Exploring a minibinder for ribosomal protein uL22

The target is uL22, a protein of the large ribosomal subunit. Its site consists of an exposed strand, the loop that follows it, and a neighboring helix. A 68-residue minibinder lays its fourth strand along the target strand and rests its own helix against the target helix.

Target sequence: MEARAIARHIRMSPRKVRLVVDQIRGRSVNEAISVLTFSKKAAAVPVSKTLLSAIANAQDLADRDGDSVDVDELVVSRAFVDEGPTLKRWRARAMGRASPRRRRTSHITVEVTAKEN

Starting binder sequence: EIIEKVSDDITATGRIGKNEDGNKILTISFKDKDGDILMEIEQTVPEDFDEEDAEDKVKTRIEIFKNQ

Structure prediction before any mutation:
């Protein structure tokens, strides 16, 4: 059983988000929740919402098959961050130079699977 | 398209679509009162997934967004 959630358009740099994601990769879901709940990092918020969405997706998939999933048996099998679009304003070229400042975005992917075998 | 109020300041919009691989997906966008996207959740859903299913999933994802 595998379930995945992707959170897009997170207004944080991928480097900052990866620091948090790295702390949960490979851990049980219960351990990952604890790490995120007690984390003081701002990125823990979107990462935790993505993890909880992946867990809910796992429960939804099992429910459709007439099964149930034990959250205590789930692990974070994959967790990674992709760079999303960079937010920039080039339309202002006629009035002045486009701002060199860029707001990087991140896409967070969290995949959970049951511990079997 | 499903629209649910999350709070006075935040609205959730759910829509069914397809990704580049042709898989059916549910996309839920959380927007502030100015219309800016705060977060967008995407998940793959079964091919028989319909708007009634989407409404139910939007509501559960709102609870996740509000609580963490």
């Amino acid at each position: 059983m595998e379930a995945r959630a992707i959170a897009r358009h997170i207004r944080m740099s991928p480097r900052k988000v990866r620091l948090v994601v790295d702390q949960i990769r490979g851990r049980s879901v219960n351990e990952a929740i604890s790490v995120l709940t007690f984390s003081k990092k701002a990125a823990a918020v979107p990462v935790s919402k993505t993890l909880l969405s992946a867990i809910a997706n796992a429960q939804d998939l099992a429910d459709r098959d007439g099964d149930s999933v034990d959250v205590d048996e789930l692990v974070v099998s994959r967790a990674f961050v992709d760079e999303g679009p960079t937010l920039k304003r080039w339309r202002a070229r006629a009035m002045g130079r486009a701002s060199p400042r860029r707001r990087r975005t991140s896409h967070i992917t969290v995949e959970v699977t049951a511990k079997e075998n | 398209e499903i629209i649910e109020k999350v709070s006075d300041d935040i609205t959730a919009t759910g829509r069914i679509g397809k990704n580049e691989d042709g898989n059916k997906i549910l996309t839920i966008s959380f927007k502030d009162k100015d219309g800016d996207i705060l977060m967008e959740i995407e998940q793959t859903v079964p091919e028989d997934f319909d708007e009634e299913d989407a409404e139910d999933k939007v509501k559960t994802r709102i609870e996740i967004f509000k609580n963490q």

However plausible they seem, the structures and binding effects here are computed predictions, not measurements. Every swap is made in the binder, and each variant is built on, and compared with, the best design so far.

Problem: In a binder loop, D36 grazes target R11 and I37 rests on target H9. What do D36→E and I37→V do?

Solution: Predicted binding is about the same, so neither swap is kept. The longer E36 forms salt bridges with target R11 and R89, while V37 stays on H9 and adds a backbone hydrogen bond to R11. These extra contacts bring no evident benefit.

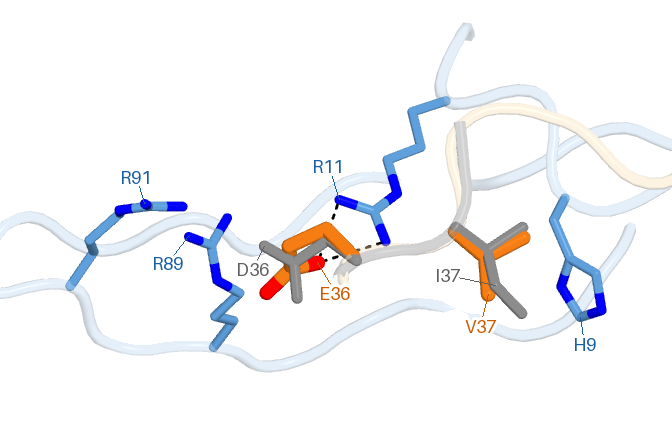
D36→E and I37→V near target H9, R11, R89 and R91, with old side chains gray, new ones orange and target residues blue. Dashes in these pictures mark polar contacts in a single prediction; the text counts only contacts that most of the models share.

Problem: On the binder helix, K57 forms a salt bridge with target D60. What if K57→Q accompanies I37→V, beside target H9?

Solution: The variant is a comparable predicted binder, and the starting design stays. V37 still touches H9, and Q57 hydrogen-bonds to D60, which may make up for the missing charge pair.

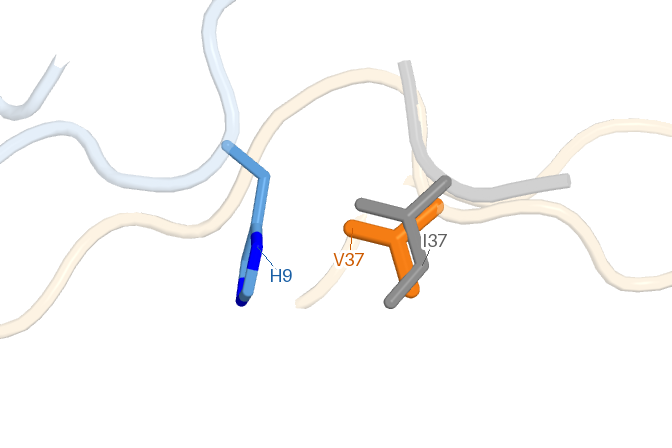
I37→V beside target H9.

Problem: Binder E40 pairs its backbone with target R8 and lies against R8 and H9, while F65, on the binder helix, meets target K49. How do E40→L and F65→E fare?

Solution: They are predicted to diminish binding sharply and are dropped. No reliable bound arrangement emerges, so contacts cannot show which swap is responsible.

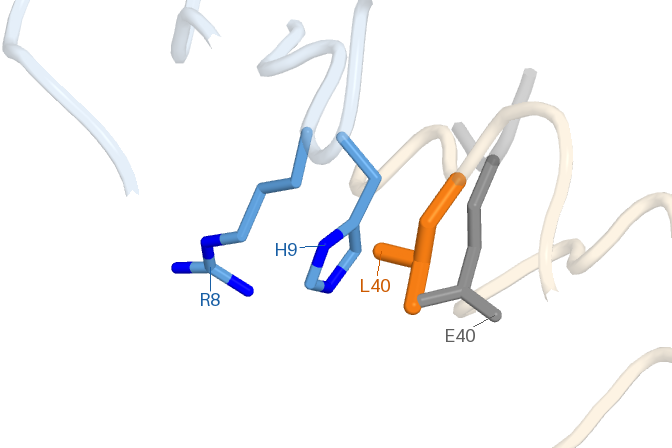
E40→L with target R8 and H9.

Problem: Binder loop residue F49 only brushes target R64. What happens when F49→Y joins E40→W, on the strand facing target R8 and H9?

Solution: The result is a poorer predicted binder and is set aside. W40 keeps the strand contacts, and Y49 leans on R64 and hydrogen-bonds to target D60, but binder I41 loses its contact with target A7. The strand may sit less snugly, through either swap.

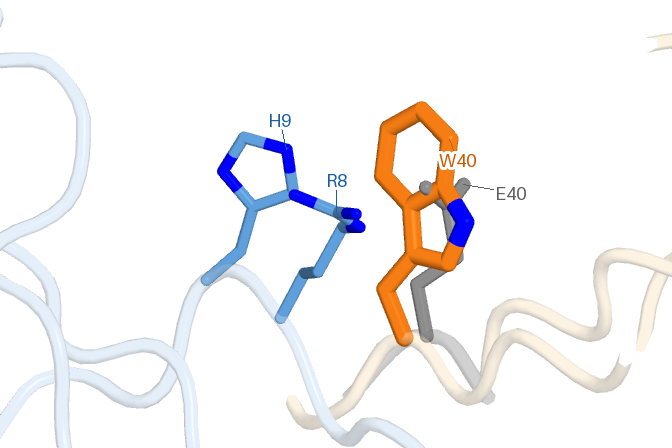
E40→W next to target R8 and H9.

Problem: Binder strand residue I41 touches target A7, whereas loop residues D50 and N67 make no lasting target contact. What follows from I41→L, D50→T and N67→S?

Solution: Together they are predicted to boost binding, and all three carry forward. L41 stays on A7, S67 grazes target K49 and L52, and binder I64 now reaches target S53. Leucine branches farther from the backbone than isoleucine and may fit better between the target's strand and helix, though its share of the gain is not isolated.

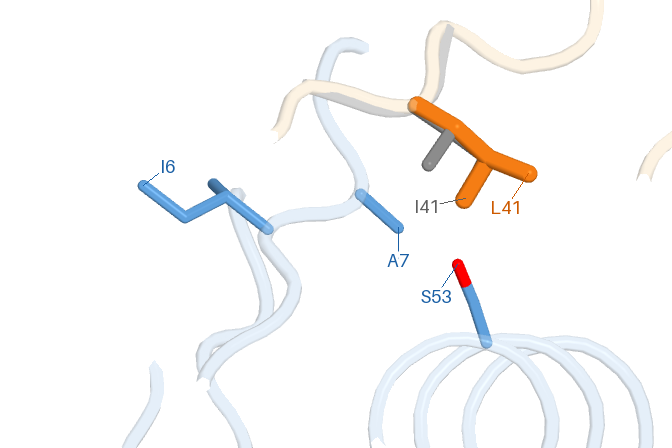
I41→L among target I6, A7 and S53.

Problem: Binder L41 sits on target A7, and loop residue D48 forms a salt bridge with target R64. What about L41→Y with D48→I?

Solution: This is a far poorer predicted binder, with no dependable placement on the target, and it is discarded. Tyrosine may be too bulky here, and isoleucine cannot pair with arginine's charge; either could account for the loss.

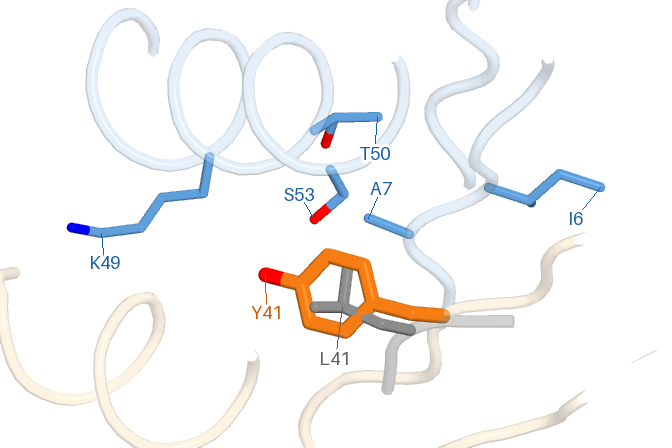
L41→Y with target I6, A7, K49, T50 and S53.

Problem: On the binder helix, R61 hydrogen-bonds to target S53 and N57 and pairs with target D60, while F65 makes a backbone hydrogen bond to target K49. What do R61→K and F65→Y bring?

Solution: They give a better predicted binder, which becomes the best design so far. K61 gives up the salt bridge, keeps both hydrogen-bond partners and also bonds to the backbone of S53. Y65 retains the link to K49. Lysine's compact tip may suit this polar patch, but tyrosine could contribute too.

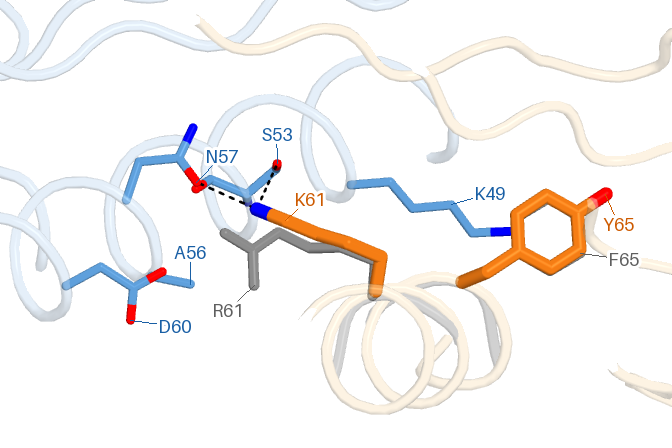
R61→K and F65→Y facing target K49, S53, A56, N57 and D60.

Problem: Binder E40 adjoins target R8 and H9, and Y65 has its backbone bond with target K49. How does the design respond to E40→L and Y65→Q?

Solution: Predicted binding is greatly diminished, and both swaps are dropped. The backbone bonds survive and L40 lies against R8 and H9, so the contacts do not explain the fall. Losing an acid beside a basic stretch of the target, or an aromatic ring at 65, may matter.

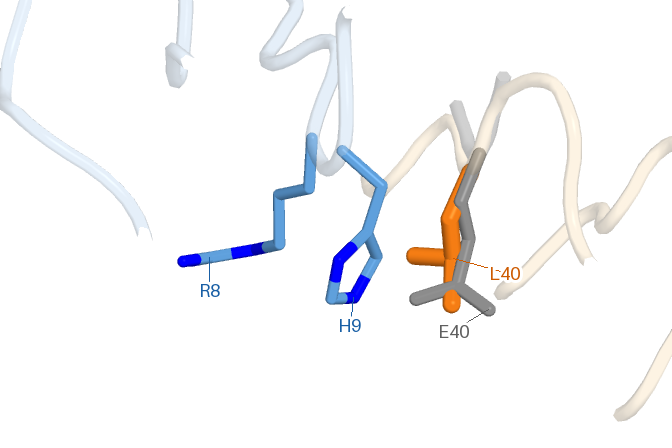
E40→L alongside target R8 and H9.

Problem: I64 on the binder helix nestles against target K49 and L52, and loop residue D36 skims target R11. What comes of D36→A and I64→L?

Solution: The pair is predicted to diminish binding and is not kept. A36 still skims R11, but L64 only brushes target L52, S53 and A56, and binder I37 loses a backbone bond to R11. Isoleucine's shape may fit this helix surface better, although the loop swap could share the cost.

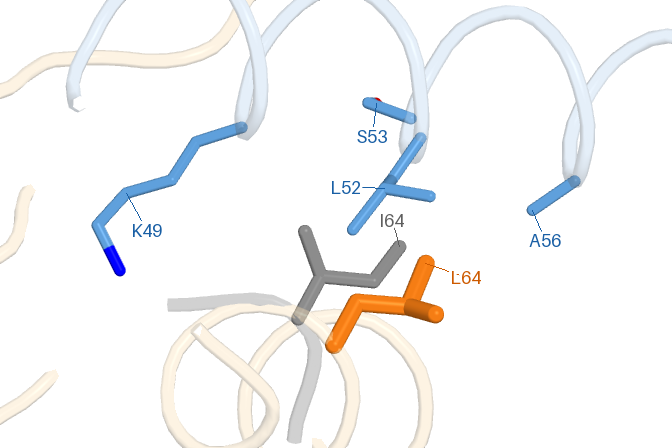
I64→L near target K49, L52, S53 and A56.

Problem: Binder F49 now has no persistent contact with the target. What does F49→Y do alone?

Solution: It makes a poorer predicted binder, so phenylalanine stays. Y49 hydrogen-bonds to target D60 and rests on target R64, gains that leave the result unexplained. Perhaps the new bond does not repay the cost of taking water away from the hydroxyl and the acid.

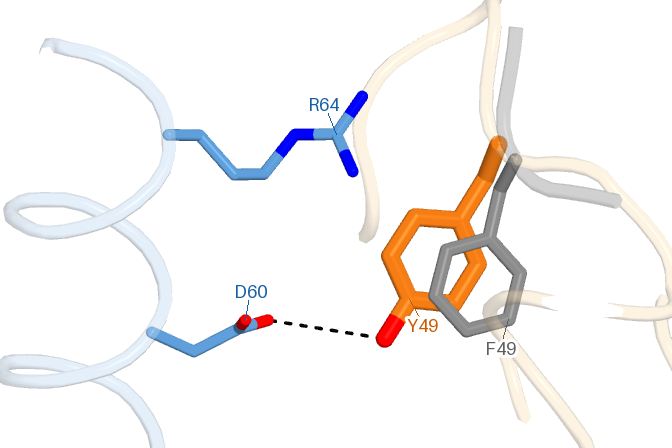
F49→Y with target D60 and R64.

Problem: On the binder strand, M39 touches target A7, I10, P46 and K49. The binder's own P46, in a loop, lies against target R64. What is the effect of M39→Y and P46→Q?

Solution: The variant is a much poorer predicted binder and is rejected. Q46 adds a hydrogen bond to R64, but Y39 holds only A7 and I10, losing the target helix. A rigid ring may fail to span the space that flexible methionine fills, and removing proline may also loosen the loop.

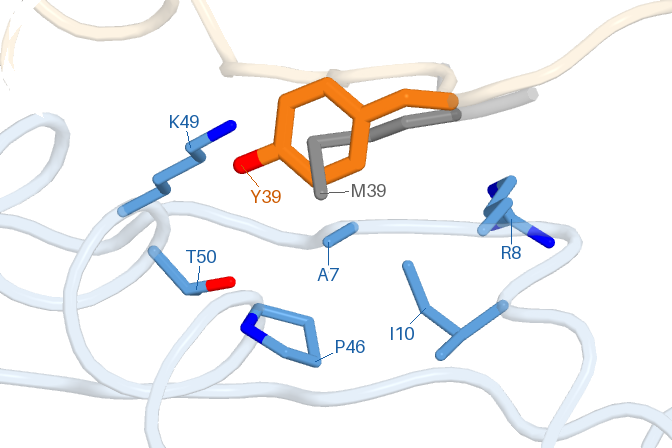
M39→Y among target A7, R8, I10, P46, K49 and T50.

Problem: S7 and I25, on the binder's first and third strands, do not engage the target. Do S7→D and I25→V matter?

Solution: Predicted binding is essentially unchanged, and the swaps are left behind. Neither new residue engages the target either, which probably explains the indifference.

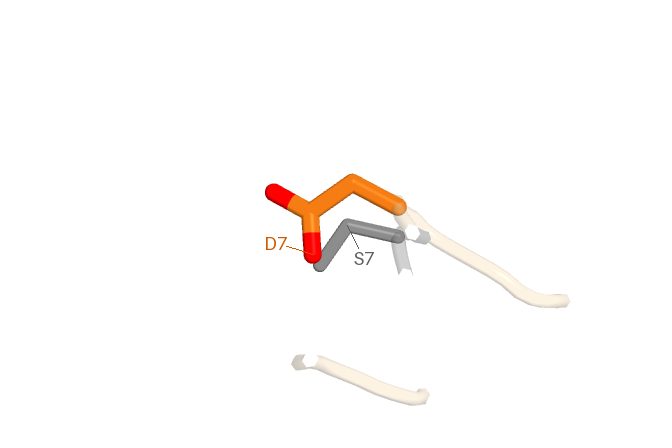
S7→D, with no target residue close enough to draw.

Problem: Binder L41 rests against target A7. How does L41→V fare?

Solution: This single swap is predicted to diminish binding severely, so leucine remains. V41 still touches A7, so a lost partner is not the explanation. The shorter side chain probably fills less of the space between the target's strand and helix.

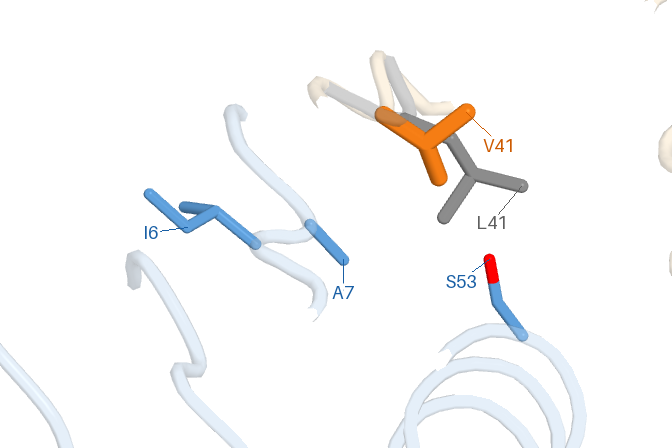
L41→V beside target I6, A7 and S53.

Problem: Binder K57 still holds its salt bridge with target D60. What does K57→Q do by itself?

Solution: It yields a better predicted binder and is carried forward. Q57 only grazes target N57 and D60, binder Q68 gains contact with target K49, and binder K61 loses its bond to the backbone of target S53. These shifts offer no clear reason for the gain. The same swap made little difference earlier, alongside I37→V, so context may count: it could, for example, ease repulsion with the lysine now at binder position 61.

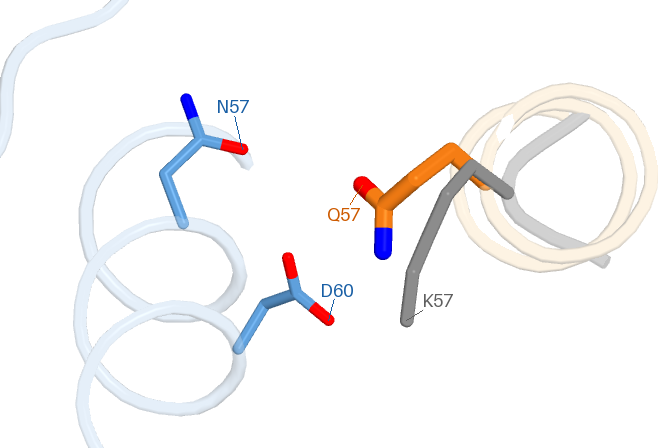
K57→Q facing target N57 and D60.

Problem: Neither E1, at the start of the binder, nor D56, on its helix, has a stable target contact. What happens with E1→P and D56→R?

Solution: The swaps are predicted to boost binding, and both join the best design so far. Neither new residue settles on the target, though binder Q57 now lies against target D60. The effect is presumably indirect, through overall charge or helix positioning, and cannot be assigned to one swap.

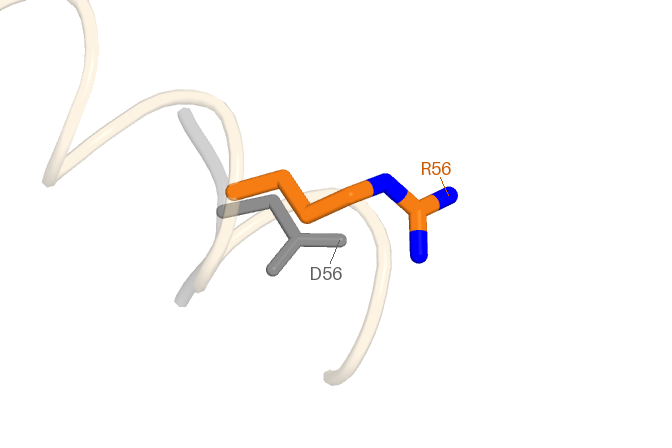
D56→R, with no target residue near enough to show.

Problem: Binder K61 hydrogen-bonds to target S53 and N57, and Y65 has a backbone bond with target K49. Where do K61→T and Y65→N lead?

Solution: They lead to a far poorer predicted binder, which is dropped. T61 has no lasting target contact, and N65 touches K49 without the hydrogen bond. Threonine is probably too short to cross the gap, though losing the ring at 65 may also hurt.

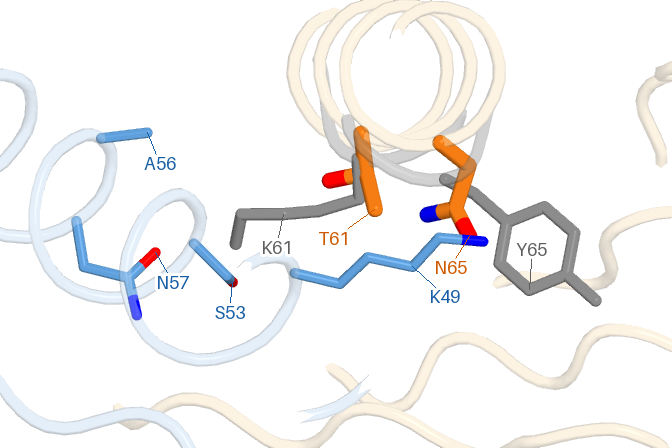
K61→T and Y65→N opposite target K49, S53, A56 and N57.

Problem: D53 on the binder helix forms a salt bridge with target R64, and the binder's terminal Q68 brushes target S48. What do D53→E and Q68→N change?

Solution: The variant is a similar predicted binder and is not adopted. E53 keeps the salt bridge, while N68 makes no regular contact. Arginine's long side chain seems able to meet an acid of either length.

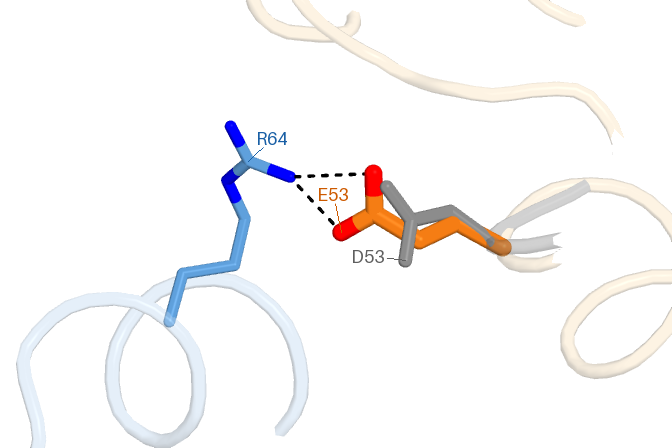
D53→E beside target R64.

Problem: Binder L41 now touches both A7 and S53 of the target. What results from L41→K?

Solution: Lysine is predicted to diminish binding greatly, and leucine is retained. K41 hydrogen-bonds to S53 but leaves A7, and binder M39 loses target P46 and K49. A charge in this snug space probably disturbs the nonpolar packing around it.

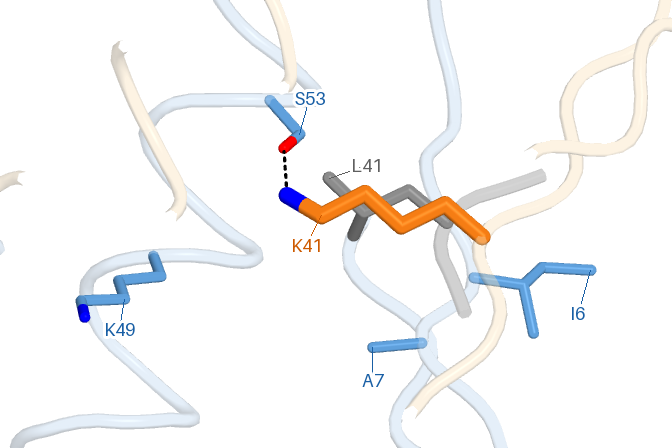
L41→K among target I6, A7, K49 and S53.

Problem: Binder Y65 meets target K49 through a backbone hydrogen bond. How does Y65→W compare?

Solution: Predicted binding holds about level, so tyrosine stays. W65 lies against K49 in place of the bond, and binder Q68 gains contact with target L52. The position appears to accept different aromatic rings.

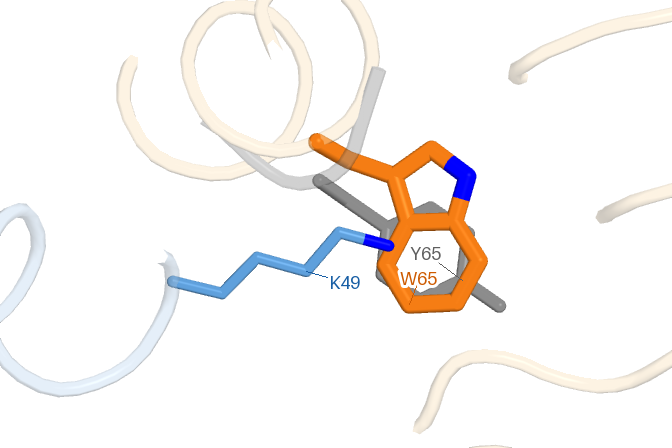
Y65→W next to target K49.

The best design overall combines E1→P, I41→L, D50→T, D56→R, K57→Q, R61→K, F65→Y and N67→S. It is a far better predicted binder than the starting design, and its interface is modelled with confidence.

Final binder sequence: PIIEKVSDDITATGRIGKNEDGNKILTISFKDKDGDILMELEQTVPEDFTEEDAERQVKTKIEIYKSQ

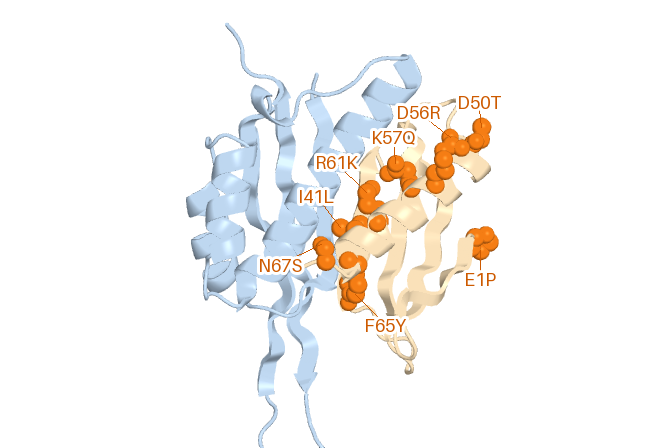
The final complex, with the target pale blue, the binder pale orange and side chains that differ from the start as orange spheres.

The predictions favor a binder strand whose backbone pairs with target R8 and I6 through positions 40 and 42, with nonpolar side chains reaching toward the target helix. Leucine at 41 is the clearest preference, since valine and lysine each cost a great deal alone. Methionine at 39 and glutamate at 40 look worth keeping, though they are replaced only in combined swaps. Nearby, binder I37 rests on target H9, and E42 pairs with the charge of target R8.

Along the binder helix, the predictions favor glutamine at 57 beside target D60. With less certainty, they also favor lysine at 61 to reach target S53 and N57, isoleucine at 64 against target K49 and L52, and an aromatic ring at 65. Acids at binder positions 48 and 53 hold target R64. The changes to avoid are a shorter or charged side chain at 41 and tyrosine at 49, and probably also rings at 39 or 41, a short residue at 61, and nonaromatic polar residues at 65. An added hydrogen bond or salt bridge does not by itself ensure better predicted binding.